A single isoleucine, set on a helix of a thioredoxin domain-containing protein from Acidobacteriota, touches three residues of the starting nanobody (VHH). The site around it takes in more of the helix, a neighbouring strand and the acidic loop between them. All structures and binding effects described here come from a model, and experiments might show something different.

Target sequence, possibly one domain of the full protein: MRFLATTVILLGLAIHAFAGENLKLNPRLDYTSDSEDGPLITGDKMEAGAVAGKPAYIILYQEGCYNSKRQARRTVSLYEKYKGQVQFVVIDLDRYLSPAQQGLRKKYFHGIIPHVVVVDKSGAALYDADGEVDESIISGLLDKALQ

Starting nanobody: EVQLLESGGGLVQAGDSLRLSCAASGRTFIIFGVGWFRQAPGKEREFVAAIIWNLDITYYADSVKGRFTISRDNAKNTVYLQMNSLKPEDTAIYYCAAHRPGRGLSLEREDSYDYWGQGTQVTVSS

Backbone model:
Amino acid sequence: MRFLATTVILLGLAIHAFAGENLKLNPRLDYTSDSEDGPLITGDKMEAGAVAGKPAYIILYQEGCYNSKRQARRTVSLYEKYKGQVQFVVIDLDRYLSPAQQGLRKKYFHGIIPHVVVVDKSGAALYDADGEVDESIISGLLDKALQ
Amino acid sequence: EVQLLESGGGLVQAGDSLRLSCAASGRTFIIFGVGWFRQAPGKEREFVAAIIWNLDITYYADSVKGRFTISRDNAKNTVYLQMNSLKPEDTAIYYCAAHRPGRGLSLEREDSYDYWGQGTQVTVSS
């Protein structure tokens, strides 16, 4: 009996959906005082989740939360520093969540906003905490994750 | 509960080196980060350095960068602060403090740290 095993190598072109792009603060809001409620961070591909192979910064927030406004400012600052290297996943809990974002909410969110997660290239959490966090702490974690 | 005990303080001359130790005991597995703070006479307590325990990520106040090094020994549950090229303005009581996971960390805010040691005096004479 002779078996001819044909190994077919499928060269798949995987189009990775990058997480949020062109992230900016909402220009209609005042991040230092009273402002109307609305999305704190705007941009493209805001429905995306994280994919393996790149580190990710994940924020879960609610509109009208002053602590979330302060963290949103840090998030946009981090985005400008790490765009192209780090995935930014922005989850506005007051808006529609994609299936990927619902999965992240179920995994990490326990009811306190803002919530911040940093994952490495493998998807392992390096940081997972309620409340605001210093930009420098996150930068250190992201730099470690990019090594 | 976590208990922290600083040691290694003393009187030294300007330009000398000194190593402080912060020994952690109790439920040490819950520690995410350890920071050093100092308080000079008549001044507010200020941030010096911090380490993310399991990742060896370190942070320093600008006033101590290049002179001080924070490190850890997991086997002894101890964090060290190596202080080189000491100056009279480094004179202070040095405190170690620990942050548990699950809450946000702000390096310079004392209320980000859940556990505190009693302090060790460092005096640098000219």

Residues are numbered sequentially along each chain, so the nanobody's numbers follow no antibody scheme. The isoleucine is the target's I137, and the binder meets it with Y59 from CDR2 and with L105 and L107 from CDR3. Further along the helix, the binder's I57 rests against target residues G140, L141 and K144, while F32 of CDR1 lies against Y127 on the target's strand. CDR3 follows the acidic loop: G102 and G104 form backbone hydrogen bonds with the target's D130, and L105, S106 and L107 all hydrogen-bond to its D134.

Each variant is made from the best design so far, called the parent, and is judged against it.

## G102I

Predicted affinity falls with G102I in CDR3. The parent's glycine makes a main-chain hydrogen bond with the backbone of target D130, whereas the isoleucine variant has no reliable modelled pose. Glycine allows close approach and backbone angles that a β-branched residue adopts poorly, so the loop may need one or both of these freedoms here. The parent keeps G102.

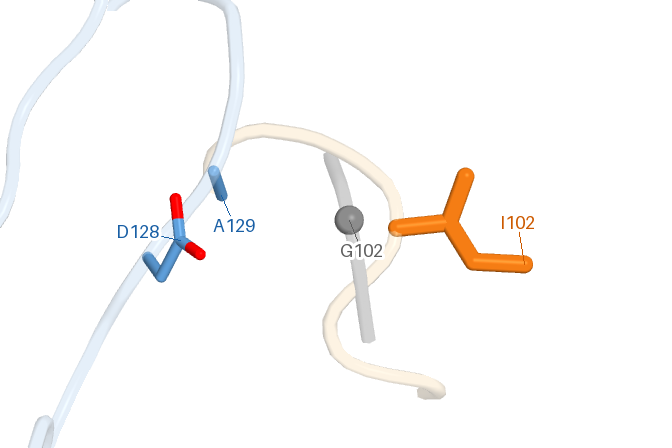
G102I near target residues D128 and A129, with the old side chain in gray, the new one in orange and the target's residues in blue. Each close-up shows one of several predicted models, with close polar atoms joined by dashes; the discussion ignores those that don't recur across predictions.

## P101R

One position earlier in CDR3, P101R raises predicted affinity. Neither the proline nor the arginine makes a lasting contact with the target, so the contacts do not explain the gain. Removing the proline ring could let the adjoining backbone settle more easily, or a positive charge could suit the acidic surface nearby, but both ideas are conjecture. This variant becomes the parent.

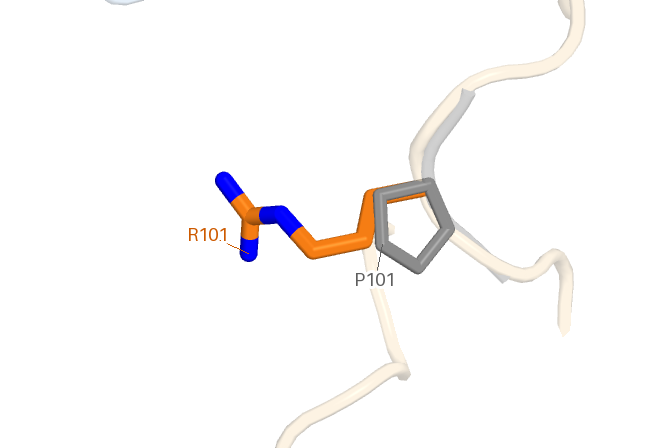
P101R in close-up, with no target residue near enough to be drawn.

## S106G

With S106G, predicted affinity falls steeply. The binder's serine forms a hydrogen bond to target D134, and once that side chain is removed the model cannot place the nanobody with confidence. Glycine offers no side chain to meet the target and also loosens the backbone between L105 and L107, both of which hold D134. Either effect could account for the loss. The substitution is dropped.

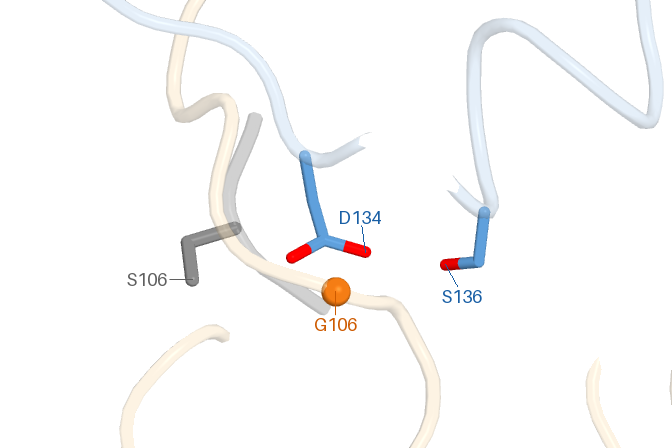
S106G beside target residues D134 and S136.

## L105V

L105V leaves predicted affinity about where it was. Like the leucine, the valine lies against target I137 and keeps the backbone-to-backbone hydrogen bond with D134. The variant also shows a hydrogen bond from its main chain at this position to the target's Y127, with no evident benefit. A shorter aliphatic side chain seems sufficient to cover this face of I137. With nothing gained, L105 stays.

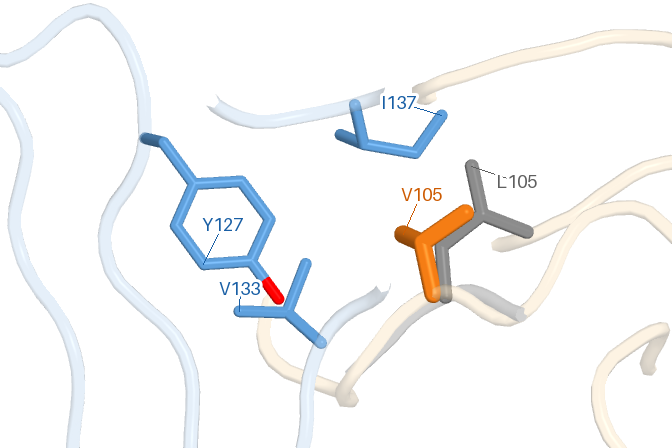
L105V among target residues Y127, V133 and I137.

## G104N

A large fall in predicted affinity follows G104N. In the parent, G104 is the second CDR3 glycine to bond with the backbone of target D130; with asparagine there, no dependable pose emerges. Asparagine can often stand in for glycine in turns, so its cost here suggests either a lack of room for a side chain or a particularly demanding backbone geometry. The glycine is retained.

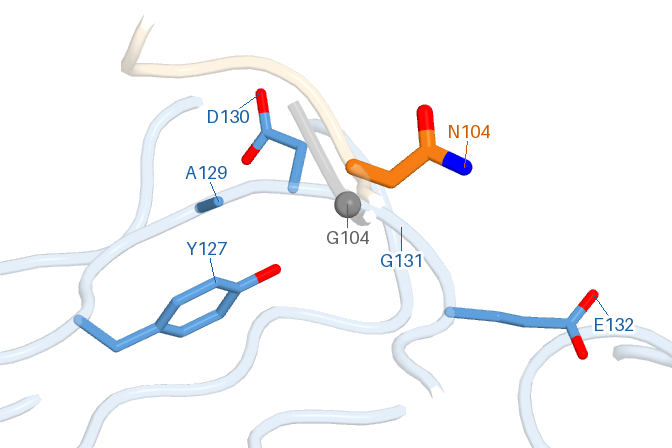
G104N with target residues Y127, A129, D130, G131 and E132.

## S106M

Predicted affinity rises sharply with S106M. The serine's hydrogen bond to D134 gives way to packing against four target residues: R74, E132, V133 and D134. Three of these are charged, yet charged residues also present carbon atoms along their side chains, and a flexible, uncharged methionine can lie against them. The broader contact probably outweighs a hydrogen bond for which water would compete. M106 is carried forward in the new parent.

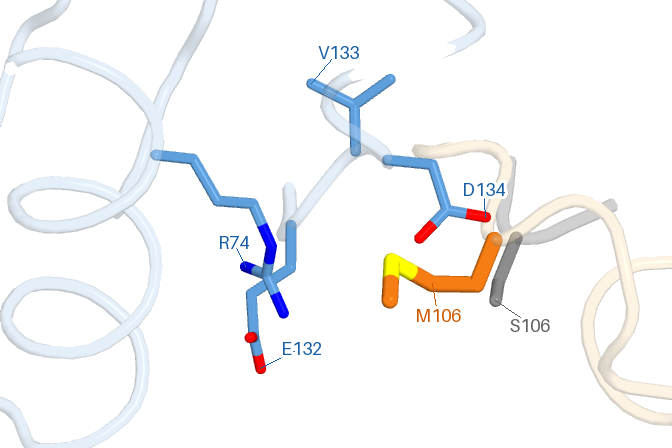
S106M with target residues R74, E132, V133 and D134.

## L105V alongside M106

Made again in the methionine-bearing parent, L105V produces no appreciable change in predicted affinity. Leucine and valine both touch target I137, and both use their backbone to bond with Y127 and D134. The bond to Y127 is already present in this parent, so it is not peculiar to valine. The position tolerates either side chain in both backgrounds, and the leucine remains.

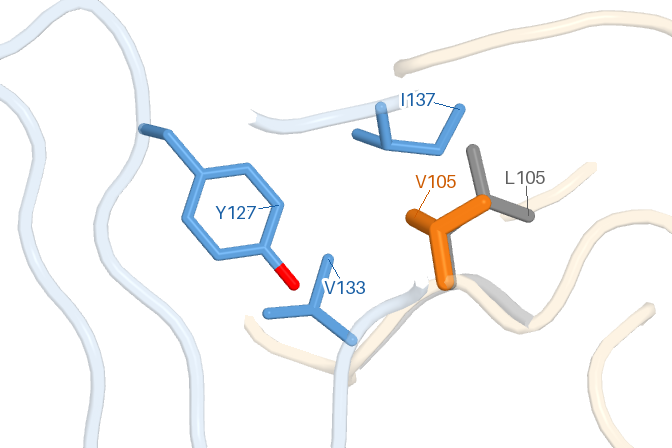
L105V in the M106 background, with target residues Y127, V133 and I137.

## L107Y

L107Y brings a large drop in predicted affinity. Locally little seems amiss: the tyrosine keeps the backbone hydrogen bond to target D134 and the contact with I137, and it now packs against D134 too. Elsewhere, however, the binder's Y59 loses its hydrogen bond to the backbone of I137. Since residues 59 and 107 meet the same isoleucine, the larger ring may disturb their shared fit against the helix. The parent keeps L107.

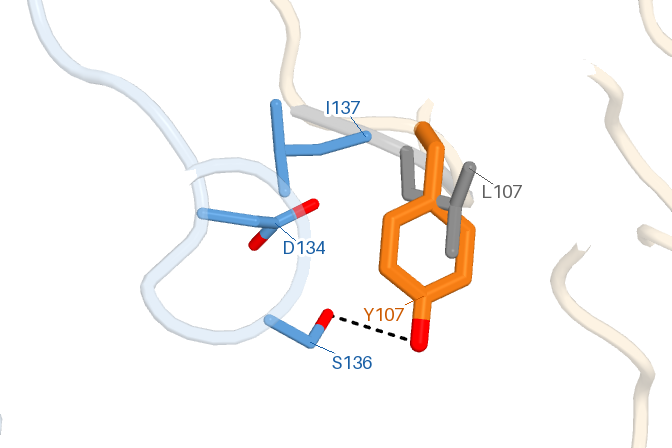
L107Y next to target residues D134, S136 and I137.

## R103N

Predicted affinity holds steady with R103N. Both the arginine and the asparagine only graze target residues Y127, A129 and D130. Although this position lies between the two glycines that bond to D130, its side chain appears to contribute little, and its positive charge can be removed at no clear cost. The parent is unchanged.

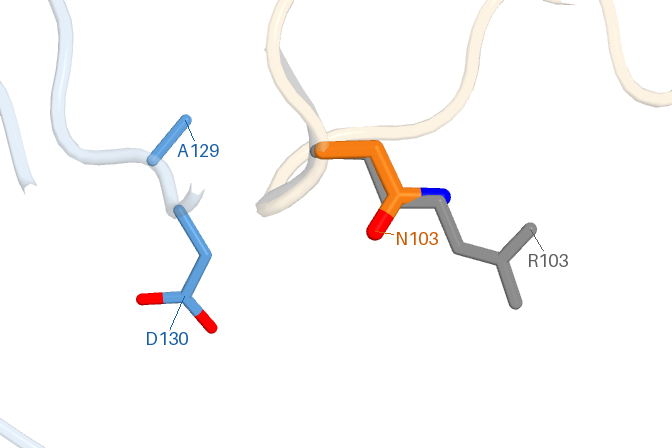
R103N near target residues A129 and D130.

## M106N

Under M106N, predicted affinity falls a long way. The asparagine gains a hydrogen bond to the backbone of target E132, but of the methionine's packing contacts with R74, E132, V133 and D134, only the last survives. As with serine, a short polar side chain finds a bonding partner while leaving much of the patch uncovered. Coverage appears to be worth more here, and M106 stays.

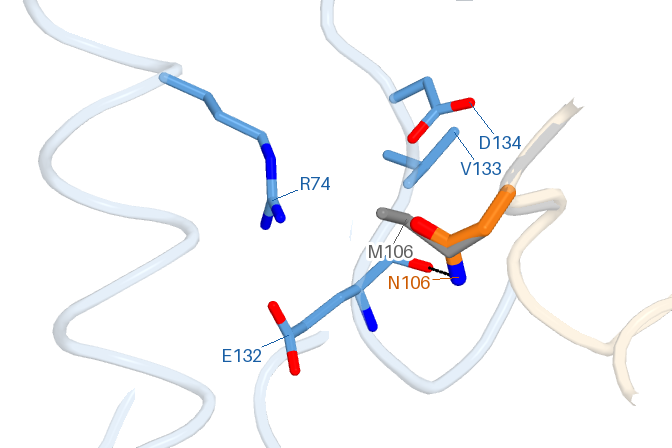
M106N with target residues R74, E132, V133 and D134.

## M106K

M106K also lowers predicted affinity. Lysine is long and flexible like methionine, and the target's E132 and D134 might seem to invite its charge. In the model, however, it packs only against D134 and brings its positive charge close to the target's R74. Repulsion and reduced packing are the likely causes of the loss, so the methionine is kept.

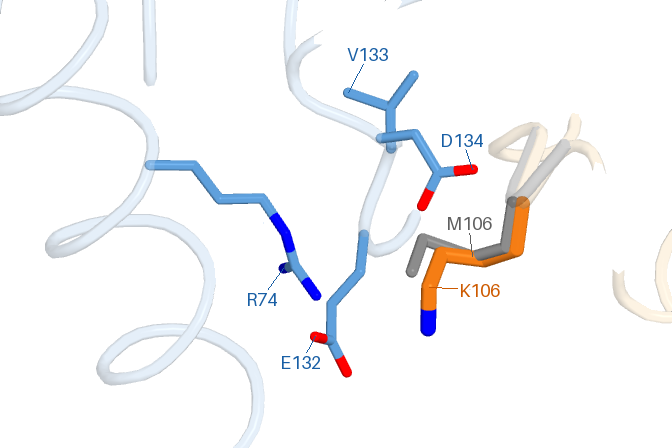
M106K with target residues R74, E132, V133 and D134.

## I57Q/M106R

The double substitution I57Q/M106R makes predicted affinity fall severely. In the parent, I57 of CDR2 covers target G140, L141 and K144, and M106 covers the patch beside R74; the variant has no trustworthy pose. Glutamine puts a polar amide where a nonpolar side chain met the helix, and arginine could face the same repulsion as lysine. The loss cannot be apportioned between them, and neither is kept.

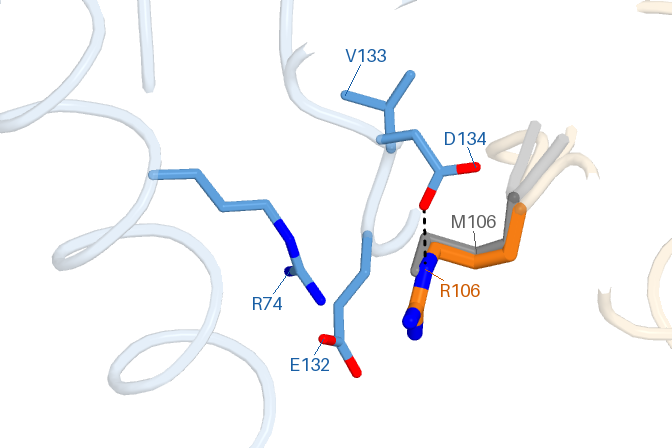
The M106R substitution of this variant, with target residues R74, E132, V133 and D134.

## G33L/D56G

Predicted affinity rises when G33L in CDR1 is combined with D56G in CDR2. Neither original residue has a steady contact with the target. Afterwards, L33 just brushes target I137, and G56 still makes no stable contact.

Most of the changes appear elsewhere. The binder's I52 now packs against target L141, and L105 gains a backbone-to-backbone hydrogen bond with E132. Three hydrogen bonds disappear: from the binder's L55 backbone to K144, from Y59 to the S136 backbone, and from the L105 backbone to Y127. This pattern suggests that the nanobody settles a little differently on the site. Neither substitution can be credited alone, and both pass into the new parent.

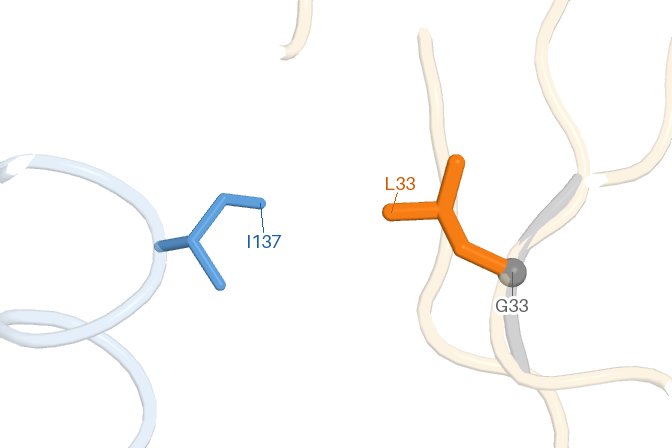
The G33L substitution of this variant, with target residue I137.

## I52F

I52F, in CDR2, causes predicted affinity to fall. The isoleucine touches target L141, while the phenylalanine reaches both L141 and I137. The hydrogen bonds from Y59 to the S136 backbone and from the L105 backbone to Y127 also return. These added contacts do not explain a loss, although the ring may be shifting the nanobody away from the parent's more favorable seating. I52 is retained.

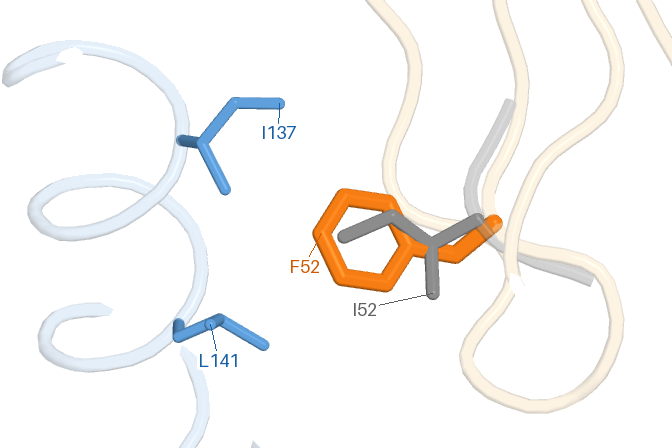
I52F against target residues I137 and L141.

## Y59S/E108K

With Y59S in CDR2 and E108K in CDR3, predicted affinity falls. The parent's Y59 packs against target S136 and I137 and hydrogen-bonds to the I137 backbone, whereas the serine holds no steady contact. Position 108 only skims target D134, whether it is glutamate or lysine. The binder's F32 gains a contact with L141, but the variant still loses overall. Removal of the tyrosine is the more plausible cause, though the pair does not isolate it. Both substitutions are set aside.

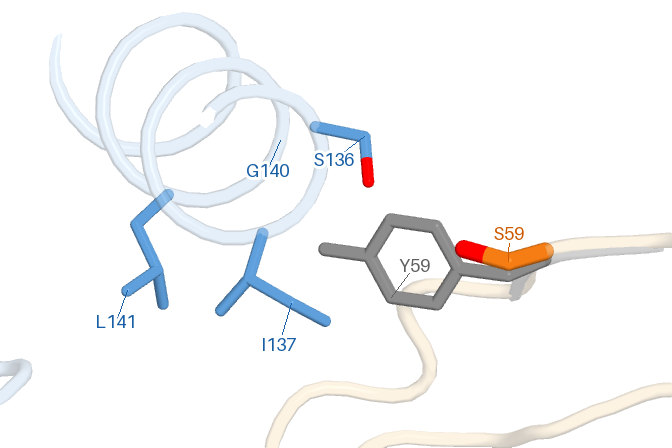
The Y59S substitution of this variant, with target residues S136, I137, G140 and L141.

## What the site asks of a binder

The best design is G33L/D56G/P101R/S106M. Its predicted affinity is far above that of the starting nanobody, and its interface is modelled with confidence.

Final nanobody: EVQLLESGGGLVQAGDSLRLSCAASGRTFIIFLVGWFRQAPGKEREFVAAIIWNLGITYYADSVKGRFTISRDNAKNTVYLQMNSLKPEDTAIYYCAAHRRGRGLMLEREDSYDYWGQGTQVTVSS

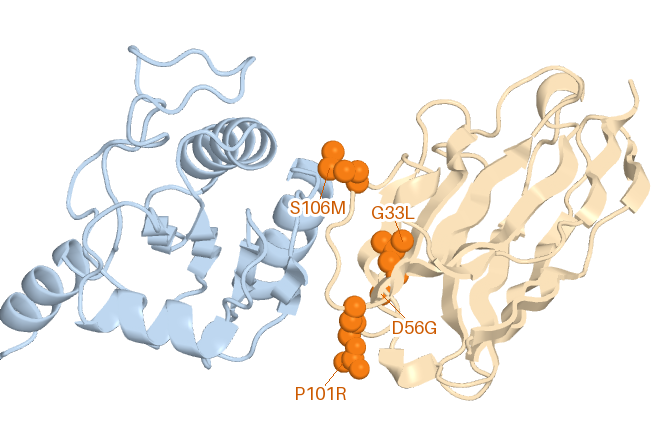
The whole final complex, with the target in pale blue, the binder in pale orange and the side chains that differ from the start as orange spheres.

The predictions favor a CDR3 whose backbone runs closely along the target's acidic loop. Glycines at binder positions 102 and 104 bond to D130, while the main chain of L105 bonds to E132 and D134, and that of L107 to D134. At position 106 they favor a long, uncharged side chain, methionine being the best of those tried, to cover the target's R74, E132, V133 and D134.

On the helix, the predictions favor moderately sized aliphatic residues: leucine or valine at 105 and leucine at 107 against target I137, and isoleucine at 52 against L141. I57 and Y59 complete this surface and seem worth keeping, though each was changed only as part of a pair. F32 covers target Y127 but was never varied. R101 and the L33/G56 pair improve predicted affinity with little direct contact, and position 103 accepts either arginine or asparagine.

The changes to avoid, by these predictions, are added side chains at 102 or 104, glycine or a short polar residue at 106, a positive charge beside the target's R74, and aromatic rings at 52 or 107, even where they add contacts.